Target, a DUF6894 domain-containing protein from the Rhizobium/Agrobacterium group: MEHYFFDLHFGDERVVDEDGVDHFDEGSALYYGQRIADRIGRDTDYRSLKVHVRALDGSVLAIVAASSGRAGEQMALIGR

Starting design, a 73-residue minibinder: MTKKERARILLKTLNLIETYSIKLSMAKGEEDRAEIIRDLMVHVEYYRKIMSAPPELAGDKKEFDRNVKRIIN

Modelled complex:
């Protein structure tokens, strides 16, 4: 288990993730980062949303954006 | 509520949901799992209400306010 952070970037705004989430490995954290991008990024206010997946040491592992079109069908698992 | 403030709340809520989901995957007893599922569903419902509409458009302000208190605590 390692700790990861998920910062939100949209337009000129930045929301720093001060809490973070424990994940089993980087793959799990990256998958969650993509889910954040898809869920929040479906809102037109956040269409430009990028999620910076950051390790505990501060390094950015990936920058992910909403998956257009097809990702909406996969996101139904939480919302229905 | 500003766009930035709403995003911060959404992030905190999603992080709670993910934290409980991971705890559920590690839970060993049925009583522990049932408790985690109950808490998880509170946060999932709150997230869905935030994403779908402002509280006044969602129609149930009392439920919304209770859920906000649970998320903050």
């Amino acid at each position: 288990m390692e700790h990861y952070f998920f910062d939100l970037h949209f337009g000129d705004e930045r929301v720093v993730d001060e809490d973070g989430v424990d994940h089993f490995d980087e793959g799990s954290a990256l998958y969650y980062g993509q889910r954040i991008a898809d869920r929040i990024g479906r809102d037109t206010d956040y269409r430009s949303l990028k999620v910076h997946v950051r390790a505990l040491d501060g390094s950015v592992l990936a920058i992910v954006a909403a998956s257009s079109g097809r990702a909406g069908e996969q996101m139904a698992l939480i919302g229905r | 509520m500003t766009k930035k403030e709403r995003a911060r709340i959404l992030l905190k809520t999603l992080n709670l949901i993910e934290t409980y989901s991971i705890k559920l995957s590690m839970a060993k007893g049925e009583e522990d799992r049932a408790e985690i599922i109950r808490d998880l569903m509170v946060h999932v419902e709150y997230y869905r209400k935030i994403m779908s509409a402002p509280p006044e458009l969602a129609g149930d302000k009392k439920e919304f306010d209770r859920n906000v208190k649970r998320i903050i605590n």

The site combined a target helix, carrying Tyr32, Arg35, Ile36, Arg39 and Ile40, with neighbouring strands and loops. These supplied nonpolar side chains, including Leu8, Phe10, Val15, Val21 and Phe24, and the acids Asp17, Asp19, Asp43 and Asp45. The binder lay across this surface with its first helix. All structures and binding outcomes here were computed, and none was measured.

The starting design served as the template, the best design so far, and adding R8V, L14F and N15Q gave a large predicted loss. Binder Asn15 had hydrogen-bonded to target Asp17 and Tyr32, whereas the longer Gln kept only the Asp17 bond. Phe14 gave up the leucine's backbone hydrogen bond to Tyr32 and its contact with Ile40, lying against target Tyr32, Arg35, Ile36 and Arg39. Val8 still touched target Val15. Poorer anchoring at Tyr32 was a plausible cause, though no mutation was isolated.

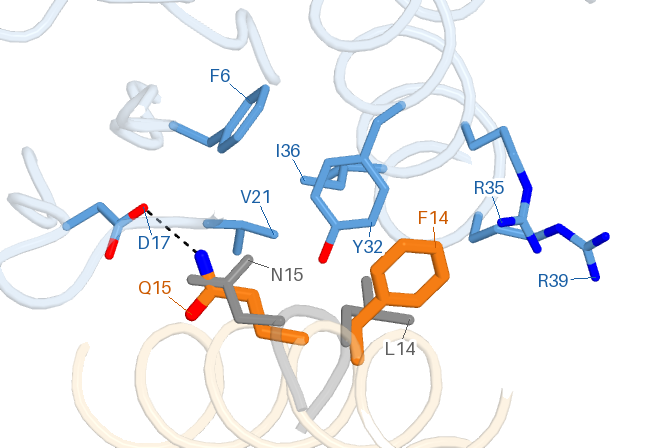
N15Q and L14F near target Asp17, Tyr32 and Ile36, with old side chains gray, new ones orange and target residues blue. These views use one predicted model apiece and draw its polar contacts as dashes; the description keeps to bonds found in a majority of the models.

D39E was predicted to strengthen binding, and this design became the template. The mutation lengthened an acidic side chain in the binder's second helix. Neither Asp nor Glu made steady contact with the target, so the contacts did not explain the gain.

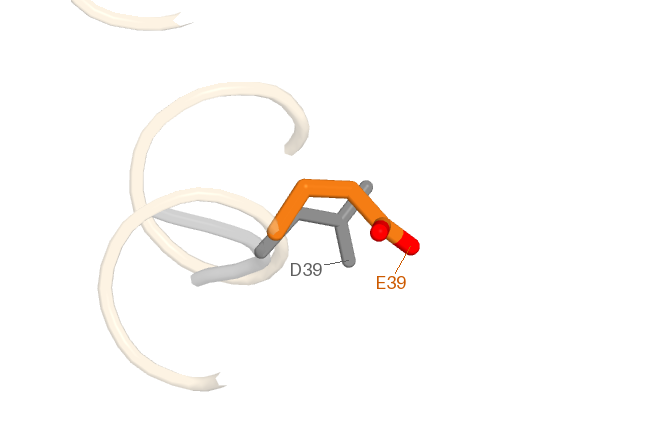
D39E, with no target residue close enough to draw.

Combining R6F, E18R and Y47H was predicted to weaken binding greatly. In the binder's first helix, Arg6 had formed a salt bridge with target Asp43, and Glu18 with target Arg35. Both bridges disappeared. Arg18 still rested on target Val21, His23 and Tyr32, but brought positive charge to a spot that had paired with an arginine. Phe6 only grazed target Tyr46, and His47 remained peripheral. Lost charge pairing probably contributed.

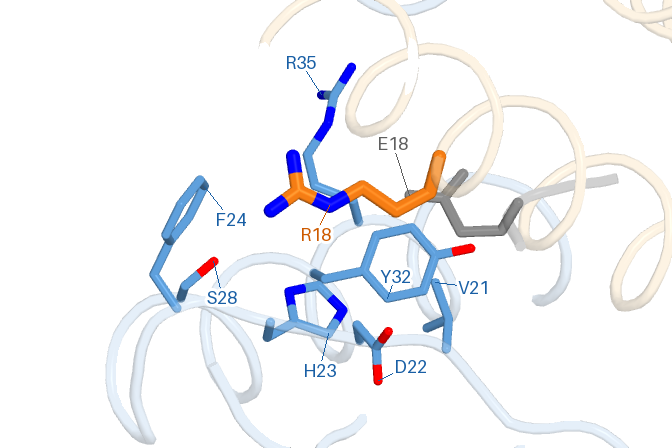
E18R beside target Val21, His23, Tyr32 and Arg35.

L14H, I22V and Y47F together were predicted to be neutral and were not kept. Binder His14 lost the leucine's contact with target Ile40, but retained the backbone bond to Tyr32 and added hydrogen bonds to Tyr32 and Arg39. The shorter Val22 no longer reached target His23 and Phe24, while Phe47 just brushed Ile40. New polar contacts may have offset the lost packing.

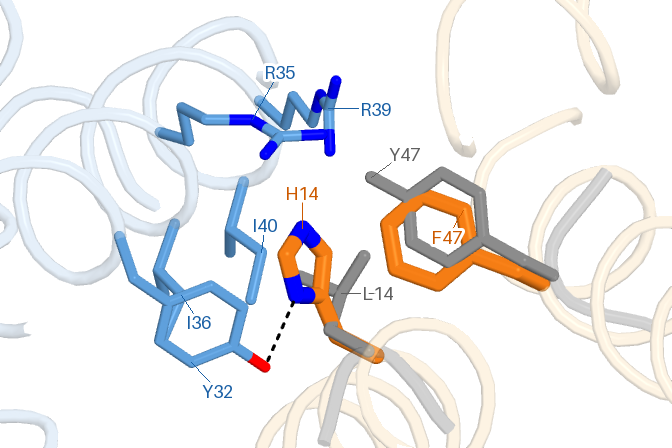
L14H and Y47F near target Tyr32, Ile36, Arg39 and Ile40.

Y47I alone produced a predicted loss. Tyr47, in the binder's second helix, had only skimmed target Arg39 and Ile40, and Ile made no steady contact. So little contact hardly explained the result. Since Phe had been tolerated in the preceding design, an aromatic ring here may have helped support the binder's helices.

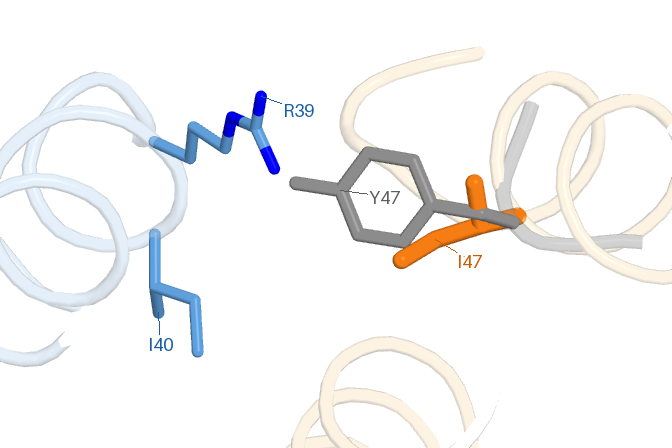
Y47I near target Arg39 and Ile40.

I17Q, R38K and Y46H brought a large predicted gain, and all were carried into a new template. None of these binder positions, one in the first helix and the others in the second, touched the target steadily before or after. Elsewhere, target Arg39 gained packing from binder Leu14 and Glu63 and a salt bridge from Asp60. In this template Glu63, in the third helix with Asp60, also paired with target Arg39 and Arg42. The helices may have settled differently against the target, but no single mutation could be credited.

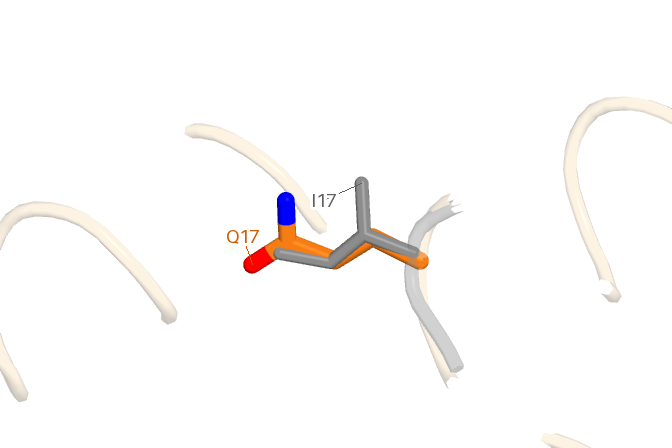
I17Q, with no target residue within drawing range.

The design with R6K, L11V and N15E was predicted to be strongly deleterious. Binder Lys6 preserved the salt bridge to target Asp43, while the smaller Val11 kept target Leu8 but lost Asp17. Glu15 gave up the asparagine's side-chain hydrogen bonds and placed a negative charge close to target Asp17 and Asp19. Replacing a hydrogen-bond donor with an acid beside other acids was the likeliest problem.

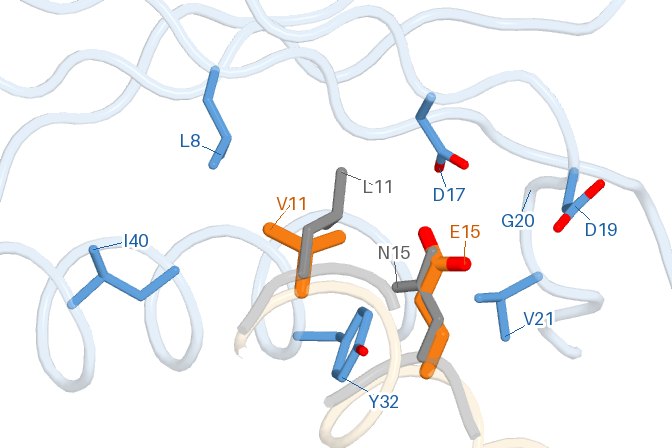
N15E and L11V near target Leu8, Asp17, Asp19 and Tyr32.

M26S was predicted to be harmless, and the template stayed as it was. Met26, far along the binder's first helix, had lain against target Phe24, which the small Ser scarcely reached. This outlying nonpolar contact apparently contributed little.

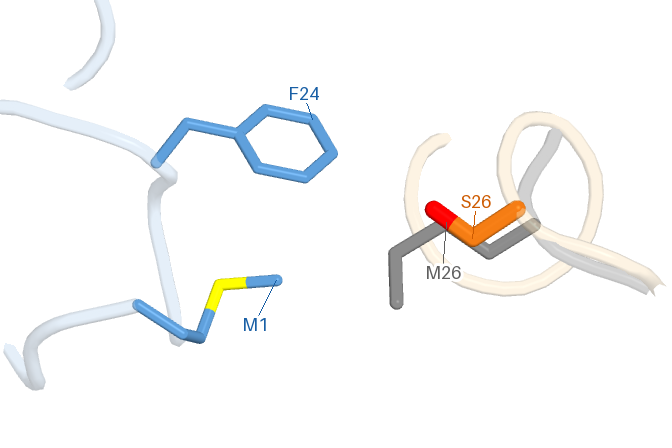
M26S near target Met1 and Phe24.

A7L, L10K and E63P were predicted to weaken binding. Binder Ala7 had sat against target Phe10 and Tyr46. Leu also reached Leu8, Val15 and Leu49, but lost the backbone hydrogen bond to Tyr46, and binder Lys3 and Lys4 lost contacts too, suggesting that the extra bulk displaced this end of the helix. Lys10 put a charged side chain against target Ile40, while Pro63 removed salt bridges and could have distorted the third helix. Any of these might have mattered.

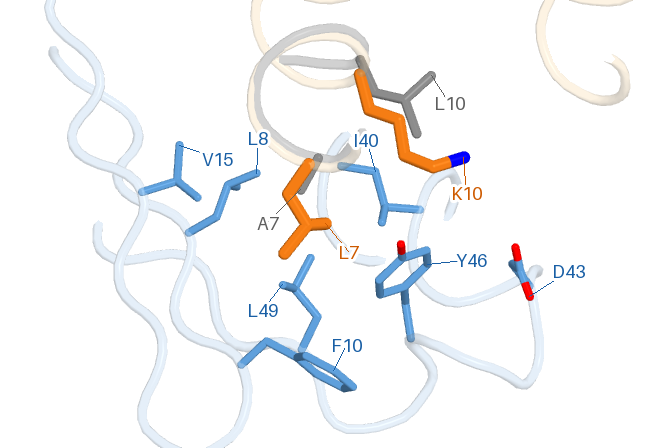
A7L and L10K among target Leu8, Phe10, Val15, Ile40 and Tyr46.

A design carrying E18M, T19L and E63Y showed a large predicted loss. Binder Met18 preserved the packing on target Val21, His23 and Tyr32 but could not pair with Arg35. Leu19, like Thr, was barely in contact. Tyr63 left the target, and binder Asp60 lost its bridge to target Arg39. New contacts to that arginine from binder Gln17 and Tyr47 evidently did not compensate.

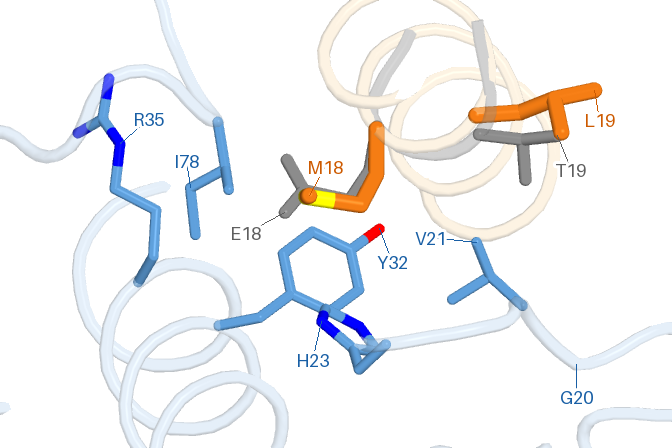
E18M and T19L near target Val21, His23, Tyr32 and Arg35.

L10F was predicted to be neutral and was not adopted. The binder's new ring kept the leucine's contact with target Ile40 and extended to Arg39. There seemed to be room for a larger hydrophobic side chain, but no clear reward for it.

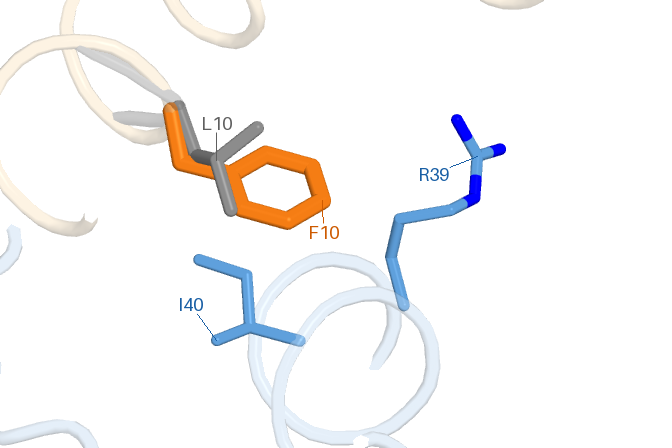
L10F beside target Arg39 and Ile40.

K4R, E18P and E63G were predicted to be very harmful. Binder Arg4 kept a hydrogen bond to the backbone of target Arg14 but no longer lay against Glu13 and Val15. Pro18 lost target Arg35 and His23, and binder Ile22 came away from His23 and Phe24, consistent with proline disturbing the main binding helix. Gly63 made no steady contact and, being flexible, may have weakened its own helix.

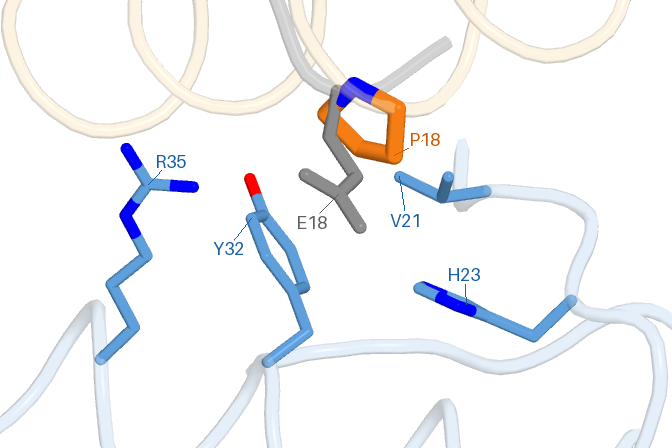
E18P near target Val21, His23, Tyr32 and Arg35.

E18Q, D60G and E63V resulted in a predicted loss. Binder Gln18 retained the shape and packing of Glu without its salt bridge to target Arg35, and Gly60 and Val63 lost the bridges to target Arg39 and Arg42. Binder Arg6 gained contacts with target Asp45 and Tyr46, but these apparently could not make up for removing the acids facing the target's arginines.

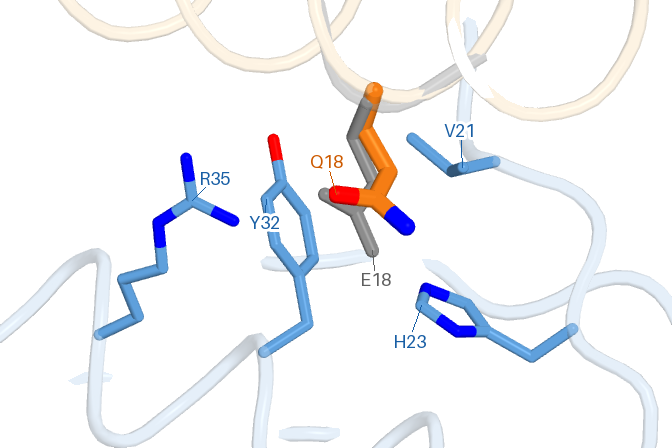
E18Q beside target Val21, His23, Tyr32 and Arg35.

E63S by itself was predicted to be neutral, leaving the template unchanged. The binder lost Glu63's bridges to target Arg39 and Arg42 as well as Asp60's bridge to Arg39, and its Arg70 came close to that like-charged residue. The third helix's salt bridges therefore looked dispensable. This pointed to the accompanying mutations, or to the particular residue placed at 63, as the source of the earlier losses.

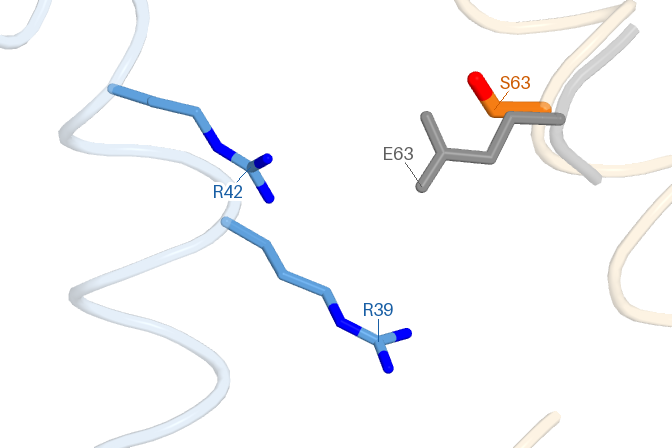
E63S near target Arg39 and Arg42.

Introducing K3Y, E18F and M26S was predicted to be deleterious. Binder Tyr3 kept the lysine's contacts with target Asp45 and Tyr46 and added a hydrogen bond to Asp45. Phe18 covered the same target residues as Glu but lacked the Arg35 bridge, and binder Ile22 lost its hold on target His23 and Phe24. Ser26 was out of contact, but M26S had been harmless alone, making position 18 the leading suspect.

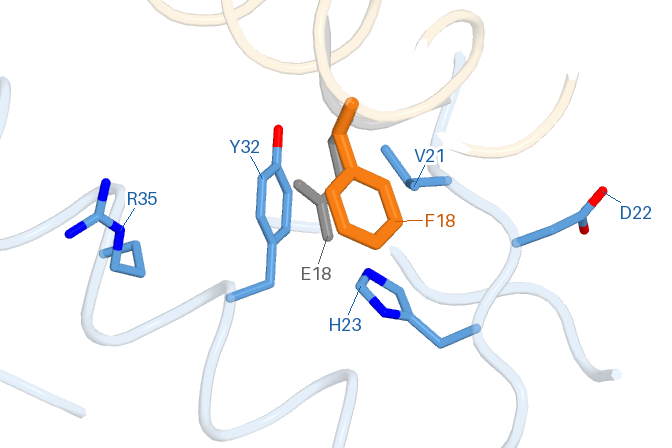
E18F beside target Val21, His23, Tyr32 and Arg35.

L24I, M26R and R70E left predicted binding about the same and were not retained. Binder Arg26 lay against target Phe24 as Met had, while positions 24 and 70 had no steady contact in either form. Binder Ile22 lost target His23 without evident cost, again suggesting a tolerant edge to the site.

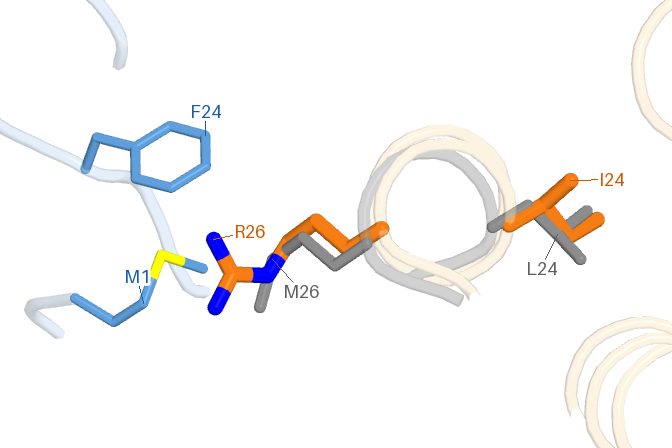
M26R and L24I, with target Met1 and Phe24.

L10V was predicted to be harmless and was not carried forward. The smaller binder side chain still touched target Ile40, although binder Ala7 lost its backbone hydrogen bond to target Tyr46. With Val, Leu and Phe all comparable, exact size seemed unimportant at position 10.

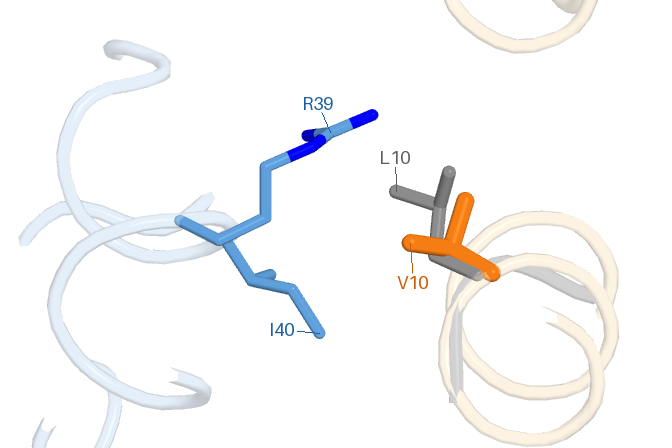
L10V beside target Arg39 and Ile40.

The best design overall carried D39E, I17Q, R38K and Y46H, all at positions without steady target contact. It had a confidently modelled interface and a large predicted gain over the start.

Final design: MTKKERARILLKTLNLQETYSIKLSMAKGEEDRAEIIKELMVHVEHYRKIMSAPPELAGDKKEFDRNVKRIIN

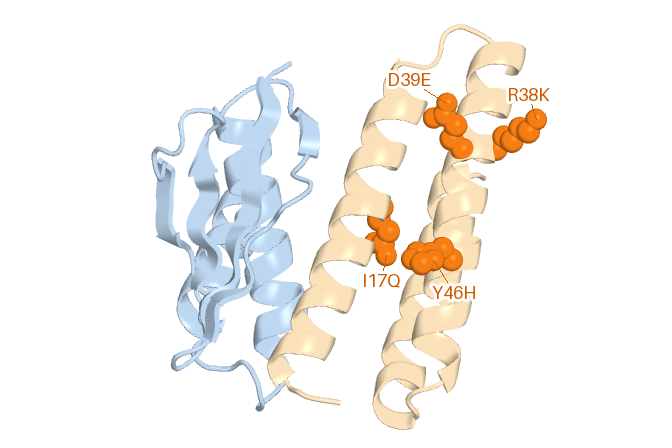
The final complex, with the target pale blue, the binder pale orange and the side chains that differ from the start as orange spheres.

Against this target, the predictions favored preserving the middle of the binder's first helix. Asn15 supplied a short, neutral amide to target Asp17 and Tyr32, and Glu18 supplied an acid to target Arg35. Every design that changed either had a predicted loss, although always alongside other mutations. Binder Leu11 covered target Leu8, and Leu14 covered Ile36 and Ile40, with His14 also tolerated in combination. Near the start of the helix, the favored pattern was a small residue at 7 against target Phe10 and Tyr46 and a positive one at 6 facing Asp43.

Binder position 10 accepted hydrophobic side chains of varied size, position 26 was permissive, and position 63 did not need its acid. The predictions argued against an acid at 15, loss of the acid at 18, proline within the helices and Ile in place of the aromatic residue at 47. They also favored exploring positions off the contact surface, where the mutations behind both predicted gains lay.